The target is an Hpt domain-containing protein from Bacteroidota.

Target sequence: MDNLMAISRQNHSFVREILEVYLTSTPKDLDKLEHHVHDKNWEMVRYFAHKLKSSSFTIGFDKGYRIFQTMEDIIKDQQDVSVIPEHLDQAQRLCHEAQVQVKIELSSYV

Starting nanobody, numbered straight along the chain: DVQLVESGGGLVQAGGSLGLSCAASGTDGAFIGMGWYRQAPGKQREMVATSVIGSPPKYADSAKGRFTISRDNAKNTVYLQMNSLKPEDTAVYYCNYVQFPTIRDAREYWGQGTQVTVSS

Computed backbone of the complex, before any changes:
């Protein structure tokens, strides 16, 4: 159920800015993450997973937060990294859906 | 309930400086946007400075070069350092905080304001 106790008109541009930062940064960070997964550079994978986790938290994207936390934890806890490419595929799909939803929400803040 | 408390306002001579602060309490949630707005007598409230995680600060043209916004996320506190103050800066200054519990549910919070008066 949407919370219609929403943002005052004078603050619409501020909310749009927050959402636009997500749309600007996420494709670039996902490209970097994908590159490092393919190169098996696990330190950088952990770095970009952490960054994407924080970005997801910023806009209330819980599914993104959780998948990136899982990727981060697999590397931190020295688990089997061979599952990381599958998690990357899932993360890319989830972030695409989130970007679509963010674009929809942007139209609410003219 | 989230509560925002501004402090640091007062009377200062033109050319002087003031530091404002605003602390949030009443929630564990992170605040993604923090900002300062002001309302001068007879005018509409206007943006002065905003801080969004992951972005450089933004300033109104009237504030650029004179005001600096900063934040302490651990204390949920935003600051505004105001230098080279002019009589035109006289206003009630309000802090505003934004968080997103979900993508669809942005919430904003406003303080009650602190008076800044700049004498000529």
């Amino acid at each position: 159920m949407d919370n219609l106790m929403a943002i005052s008109r004078q603050n619409h541009s501020f909310v749009r800015e927050i959402l636009e930062v997500y749309l600007t940064s996420t494709p670039k960070d996902l490209d970097k993450l994908e590159h490092h997964v393919h190169d098996k550079n696990w330190e950088m994978v952990r770095y970009f997973a952490h960054k994407l986790k924080s970005s997801s938290f910023t806009i209330g994207f819980d599914k993104g937060y959780r998948i990136f936390q899982t990727m981060e934890d697999i590397i931190k806890d020295q688990q089997d990294v061979s599952v990381i490419p599958e998690h990357l595929d899932q993360a890319q799909r989830l972030c695409h859906e989130a970007q679509v939803q963010v674009k929809i929400e942007l139209s609410s803040y003219v | 309930d989230v509560q925002l408390v501004e402090s640091g306002g007062g009377l200062v001579q033109a050319g002087g400086s003031l530091g404002l602060s605003c602390a949030a309490s009443g929630t564990d949630g992170a605040f993604i946007g923090m900002g300062w707005y002001r309302q001068a007598p007879g005018k509409q409230r206007e943006m002065v400075a905003t801080s969004v995680i992951g972005s450089p600060p933004k300033y109104a043209d009237s504030a650029k070069g004179r005001f600096t916004i900063s934040r302490d996320n651990a204390k949920n506190t935003v600051y505004l350092q105001m230098n080279s103050l002019k009589p035109e800066d006289t206003a009630v200054y309000y802090c505003n905080y934004v968080q997103f519990p979900t993508i669809r549910d942005a919430r904003e919070y406003w303080g009650q304001g602190t008076q800044v008066t700049v004498s000529s």

Every structure and binding effect here is computed, and none is measured.

Our first mutant carries K58E and N96D. This variant is one to drop: it is predicted to bind far worse. In the parent sequence, our best design at any given point, K58 of CDR2 lies against target E17, and N96 of CDR3 hydrogen-bonds to target N11. The mutant has no reliable pose. An acid facing E17 probably repels it, and an aspartate at 96 may be costly to bury, but we cannot separate the two.

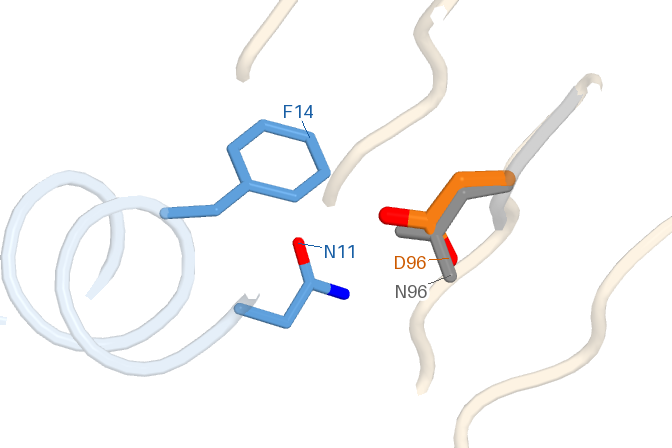
N96D laid onto the parent pose, with the old side chain in gray, the new one in orange, and target N11 and F14 in blue. Here and below, any dashes link polar atoms that lie close in one sampled model; the text follows the consensus of the predictions, so the two can differ.

Next, A30T with R107E: a worse binder, by prediction. In CDR1, threonine rests on target F57 just as alanine did. In CDR3, R107 only grazes target I7, and the glutamate grazes target L4 and I7. Its neighbor E108, however, loses a hydrogen bond to target S8, so the charge reversal may unsettle that stretch of loop.

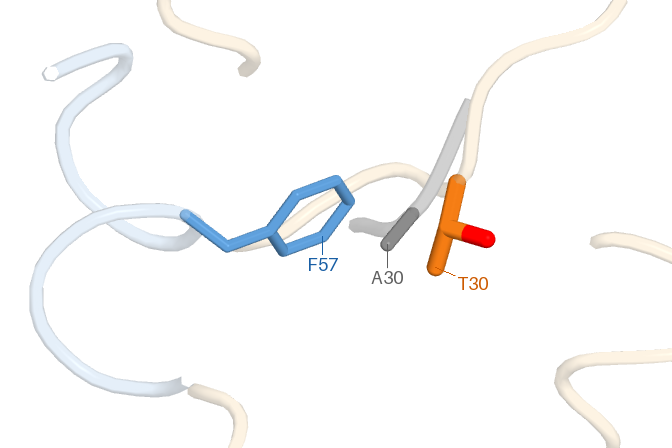
A30T beside target F57.

Under S55K and D105Q, the predicted affinity moves downward. S55 in CDR2 brushes target E17 and V21, while the longer lysine packs against V21. Binder position 105 has no lasting contact either way, and binder F100 gains a backbone hydrogen bond with target G60. These look like gains, so the contacts do not explain the result.

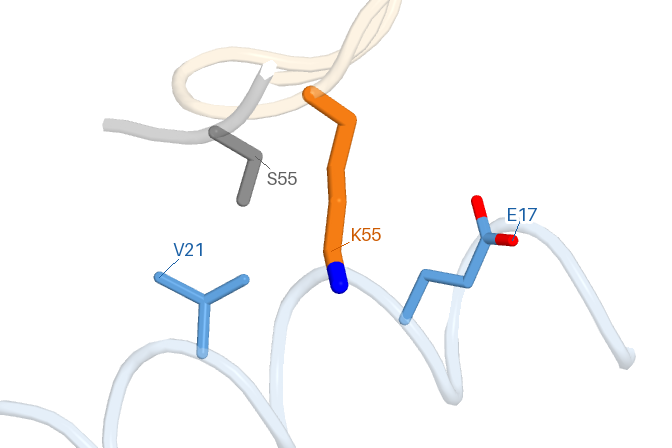
S55K with target E17 and V21.

Now G33L and D105N: a large predicted impairment. G33 in CDR1 sits just within reach of target F14 and I18, whereas D105 has no regular partner. The mutant cannot be placed on the target with confidence. Leucine suits those hydrophobic neighbors chemically, but it may need more room than the glycine leaves.

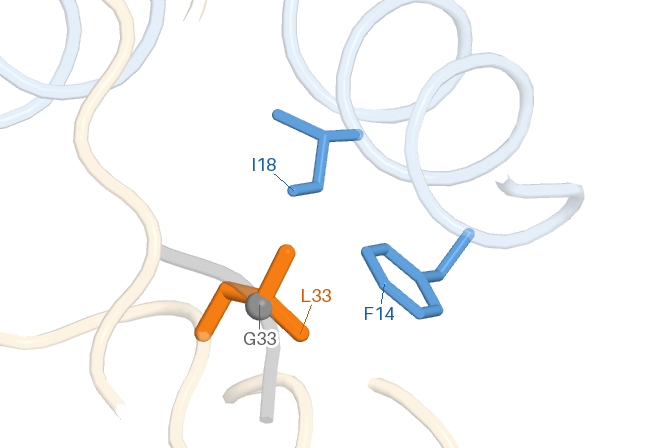
G33L with target F14 and I18.

The S55A and P101L variant is a keeper, predicted to bind far better. Alanine settles against target V21, which serine only brushed, pairing a methyl group with a hydrophobic side chain. In CDR3, leucine skims target G60 as proline did.

Around them, binder T50 gains a hydrogen bond to target E17, binder V52 reaches target V21, and binder R104 makes a backbone hydrogen bond with target N3. Binder A30 and I103 ease off target F57 and F61, respectively. CDR2 appears to seat more closely, though either change could be responsible. Both enter the parent sequence.

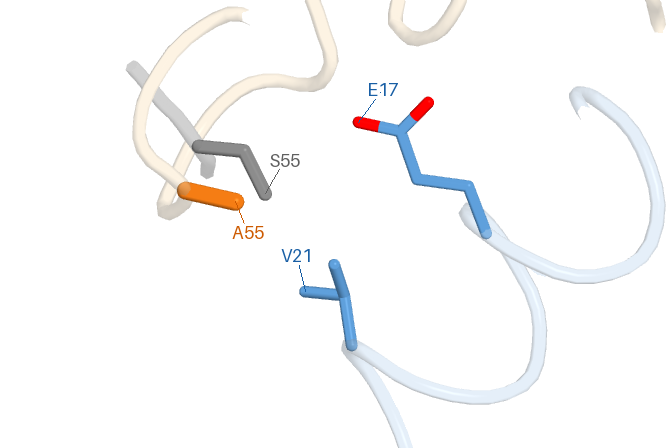
S55A with target E17 and V21.

T102S with A106G: a far worse binder in the prediction. Position 102 stays in light contact with target I59 and G60, and position 106 with the target's N-terminal stretch. Binder V98 and I103 pick up target N11 and F61, but CDR2 loses its hydrogen bond to target E17 and its packing on target V21. Trimming two CDR3 side chains may loosen the loop enough to shift the whole binder.

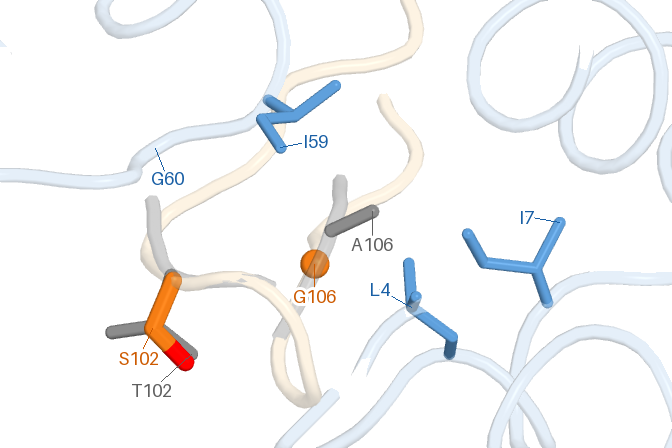
A106G and T102S with target L4, I7, I59 and G60.

Under G33F and T102V, the computed affinity falls sharply. The parent's G33 is close to target F14 and I18, and its T102 to target I59 and G60; the mutant gives no trustworthy pose. Valine keeps threonine's shape but removes its hydroxyl, while phenylalanine adds a whole ring. As with leucine, crowding at 33 is plausible.

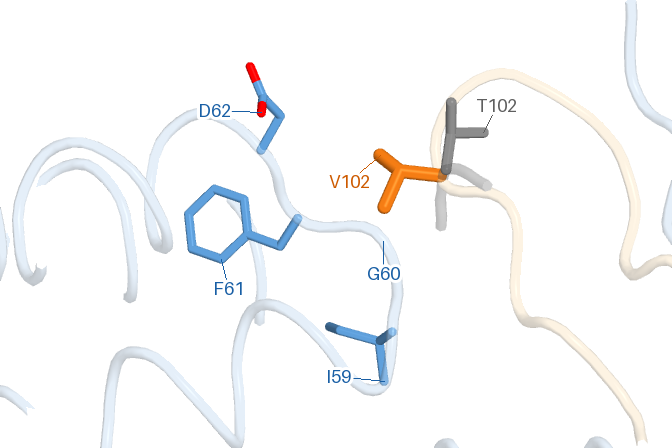
T102V laid onto the parent pose, near target I59, G60, F61 and D62.

Take A30G and T50I: a large impairment is expected. Glycine gives up a faint contact with target F57. Isoleucine still packs against target F14 and also meets target E17, but it has no hydroxyl to replace threonine's hydrogen bond to that acid. Binder K58 gains a salt bridge to E17, yet binder A55, V98 and E108 lose packing on target V21, I18 and S8, respectively. The missing hydroxyl may be part of the cost.

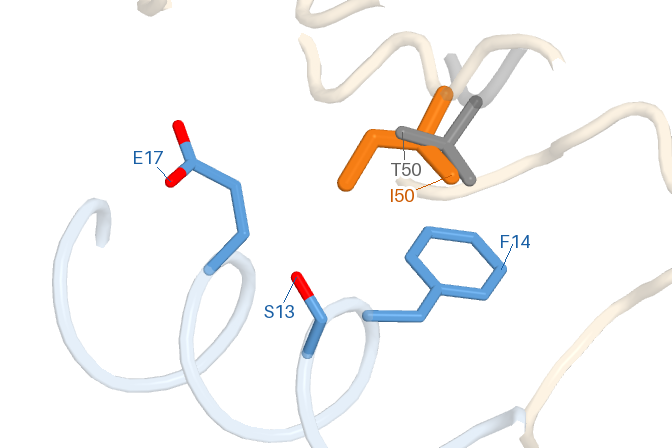
T50I with target S13, F14 and E17.

The T102I and A106P variant is dropped, with far weaker predicted binding. In the parent sequence, T102 skims target I59 and G60, and A106 skims target N3, L4 and I7. Without a dependable mutant pose, contacts cannot tell us why. Three different replacements of T102 have now appeared in poor mutants, which hints that the threonine matters, although each came with another change.

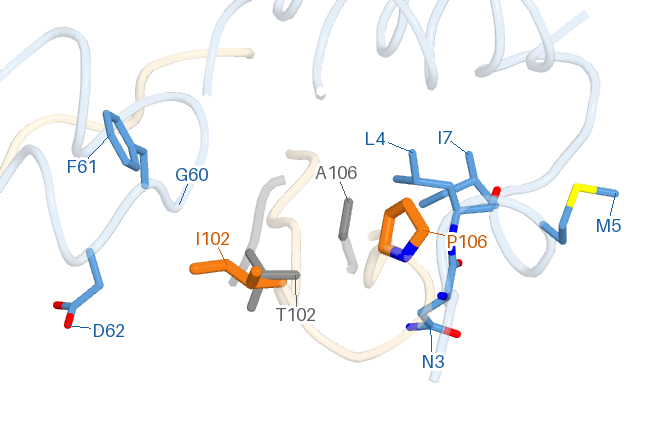
T102I and A106P laid onto the parent pose, near target N3, L4, I7, G60 and F61.

G35Y with V98P: a much worse binder, as modelled. V98 normally nestles among target F14, V15 and I18, and G35 lies at the edge of F14. No convincing complex emerges for the mutant. Tyrosine may overfill the space at 35, and proline, which lacks a backbone NH, may distort the base of CDR3.

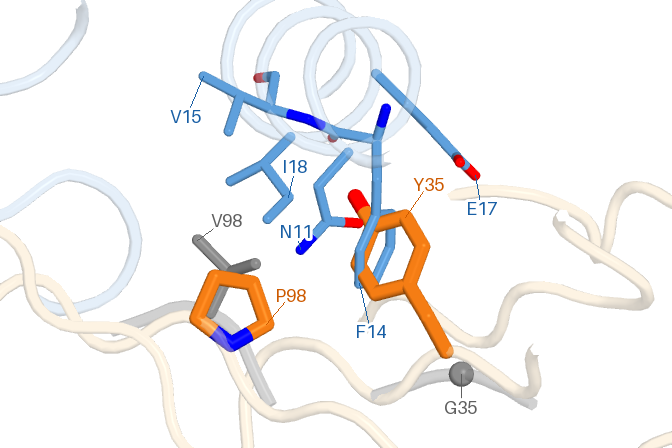
V98P and G35Y laid onto the parent pose, with target N11, F14, V15 and I18.

Under A55E and F100Y, the predicted affinity moves steeply downward. A55 had been resting on target V21, and F100 among target V15, I18, L19 and I59. The new pose is uncertain. Each change brings a polar group to a hydrophobic surface, a carboxylate in one case and a hydroxyl in the other, so either could be the trouble.

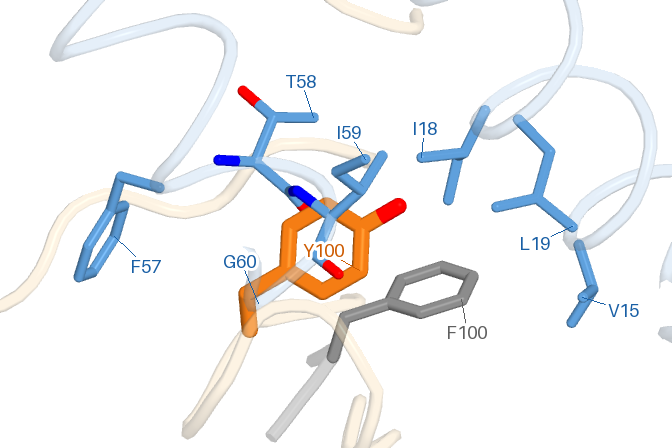
F100Y laid onto the parent pose, among target V15, I18, L19 and I59.

Then A30V and R107S: a large computed impairment. Valine makes fuller contact with target F57 than alanine did, while serine keeps only arginine's light touch on target I7. Binder I32 and I103 gain packing, but CDR2 again loses its hydrogen bond to target E17 and its hold on target V21. More contact at F57 apparently does not compensate.

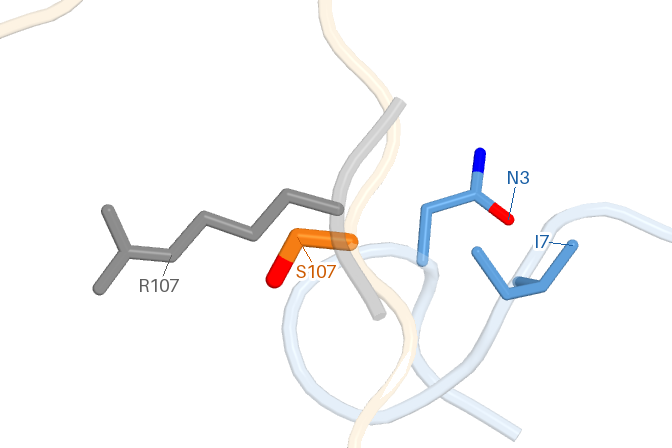
R107S with target N3 and I7.

The V52I and F100Y variant is another to drop, predicted to bind far worse. V52 fits among target F14, E17, I18 and V21, and F100 occupies its hydrophobic patch; the mutant has no reliable placement. One extra carbon at 52 could be too much. Still, both mutants containing F100Y fare badly, which casts suspicion on the hydroxyl.

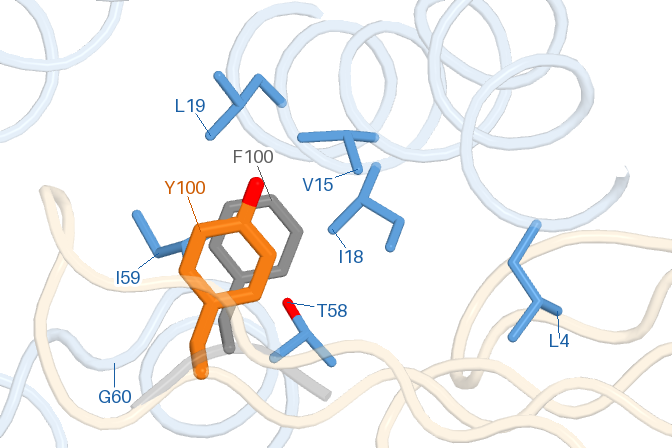
F100Y with target V15, I18, L19, T58 and I59.

G33A with A106P: a better binder, by prediction. Alanine packs against target F14 and I18, where glycine hardly reached, suggesting a space that takes a methyl group but not leucine or phenylalanine. Proline trades alanine's glancing contacts for packing on target I7, V15 and Y109, and may also stiffen CDR3.

Binder I32, V98 and Q99 gain contacts with target S54, I7 and F57, respectively, while binder A55 leaves target V21 and binder R104 leaves target D2 and N3. We saw A106P fare badly alongside T102I, so its company evidently matters. Both G33A and A106P join the parent sequence.

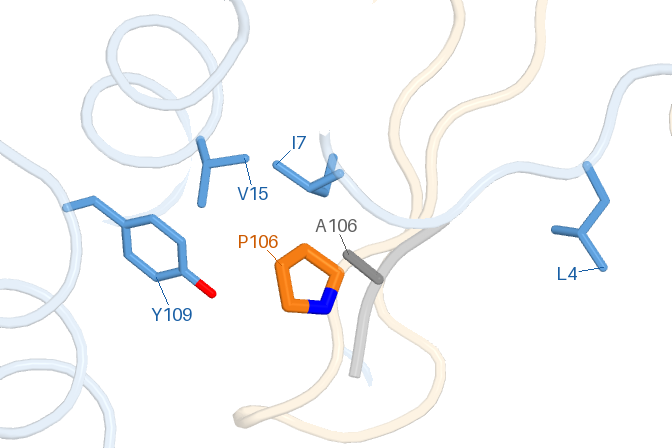
A106P with target L4, I7, V15 and Y109.

Under the binder changes L101E and Y109R, the predicted affinity moves upward. Leucine only skimmed target G60, whereas glutamate lies against target M1. Arginine packs against target N3 and L4, as tyrosine did. Binder D1 and V2 now meet those same two residues, and binder A55 returns to target V21. Two hydrogen bonds are lost, from binder I103 to target I59 and from binder W110 to target N3. The gain may come from enclosing the target's N-terminus more fully, though neither change is isolated. We carry both forward.

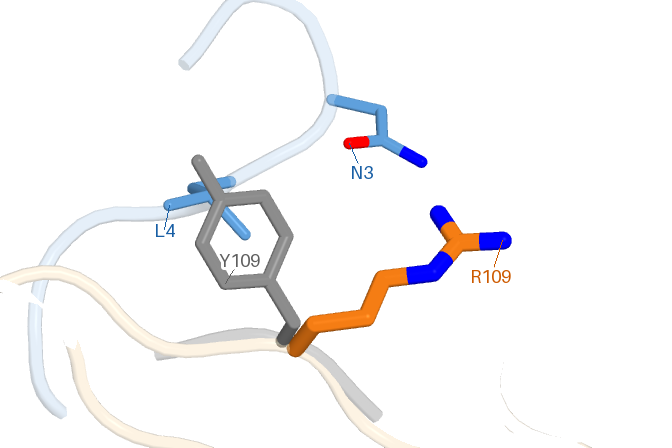
Y109R with target N3 and L4.

Now E101P and R109Y: a large predicted impairment. Both restore starting residues. Proline gives up target M1 for a slight contact with target G60, while tyrosine keeps target N3 and L4. Binder Q99 and F100 gain hydrogen bonds to the target backbone, but binder D1 and V2 lose their packing on the N-terminus, and binder I103 leaves target A98. This again suggests that enclosing the N-terminus helps. The parent sequence stays.

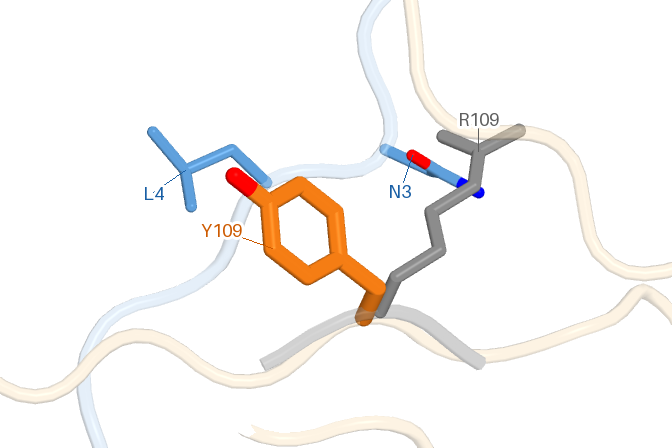
R109Y with target N3 and L4.

The best design therefore carries G33A, S55A, P101E, A106P and Y109R, with position 101 having passed through leucine. It is predicted to bind far better than the start, and its interface is modelled with confidence.

Final sequence: DVQLVESGGGLVQAGGSLGLSCAASGTDGAFIAMGWYRQAPGKQREMVATSVIGAPPKYADSAKGRFTISRDNAKNTVYLQMNSLKPEDTAVYYCNYVQFETIRDPRERWGQGTQVTVSS

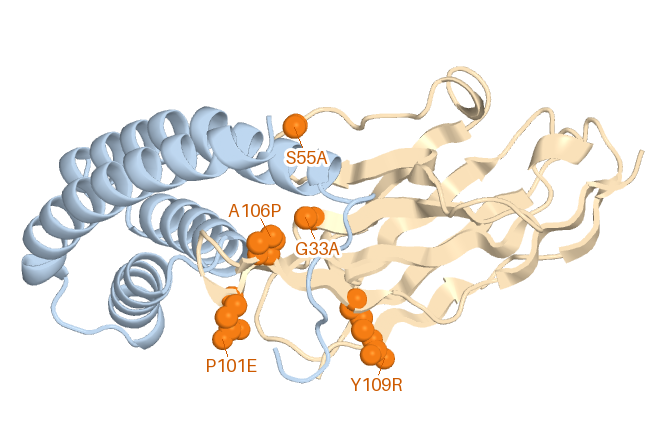
The final complex, with the target in pale blue, the binder in pale orange, and side chains that differ from the start as orange spheres.

So what does this target want? The predictions favor closely fitted hydrophobic side chains over target F14, V15, I18, L19, V21 and I59. On the binder, that means alanine at 33 and 55, valine at 52 and 98, phenylalanine at 100 and isoleucine at 103. Around this core they favor polar partners: binder T50 for target E17, and binder Y37, N96 and E108 for target N11, with E108 also bonding to target S8. Toward the target's N-terminus, they favor binder P106 against target I7 and V15, and the binder pair E101 and R109 against target M1, N3 and L4.

They disfavor mutants with bulk at binder positions 33, 35 or 52, a long charged residue at 55, acids at 58 and 96, isoleucine at 50, proline at 98 or tyrosine at 100, along with those that replace A30, T102, D105 or R107. Because every change came with a partner, these are leads about single positions. Overall, the predictions favor small additions that fill a gap while keeping the surrounding polar contacts.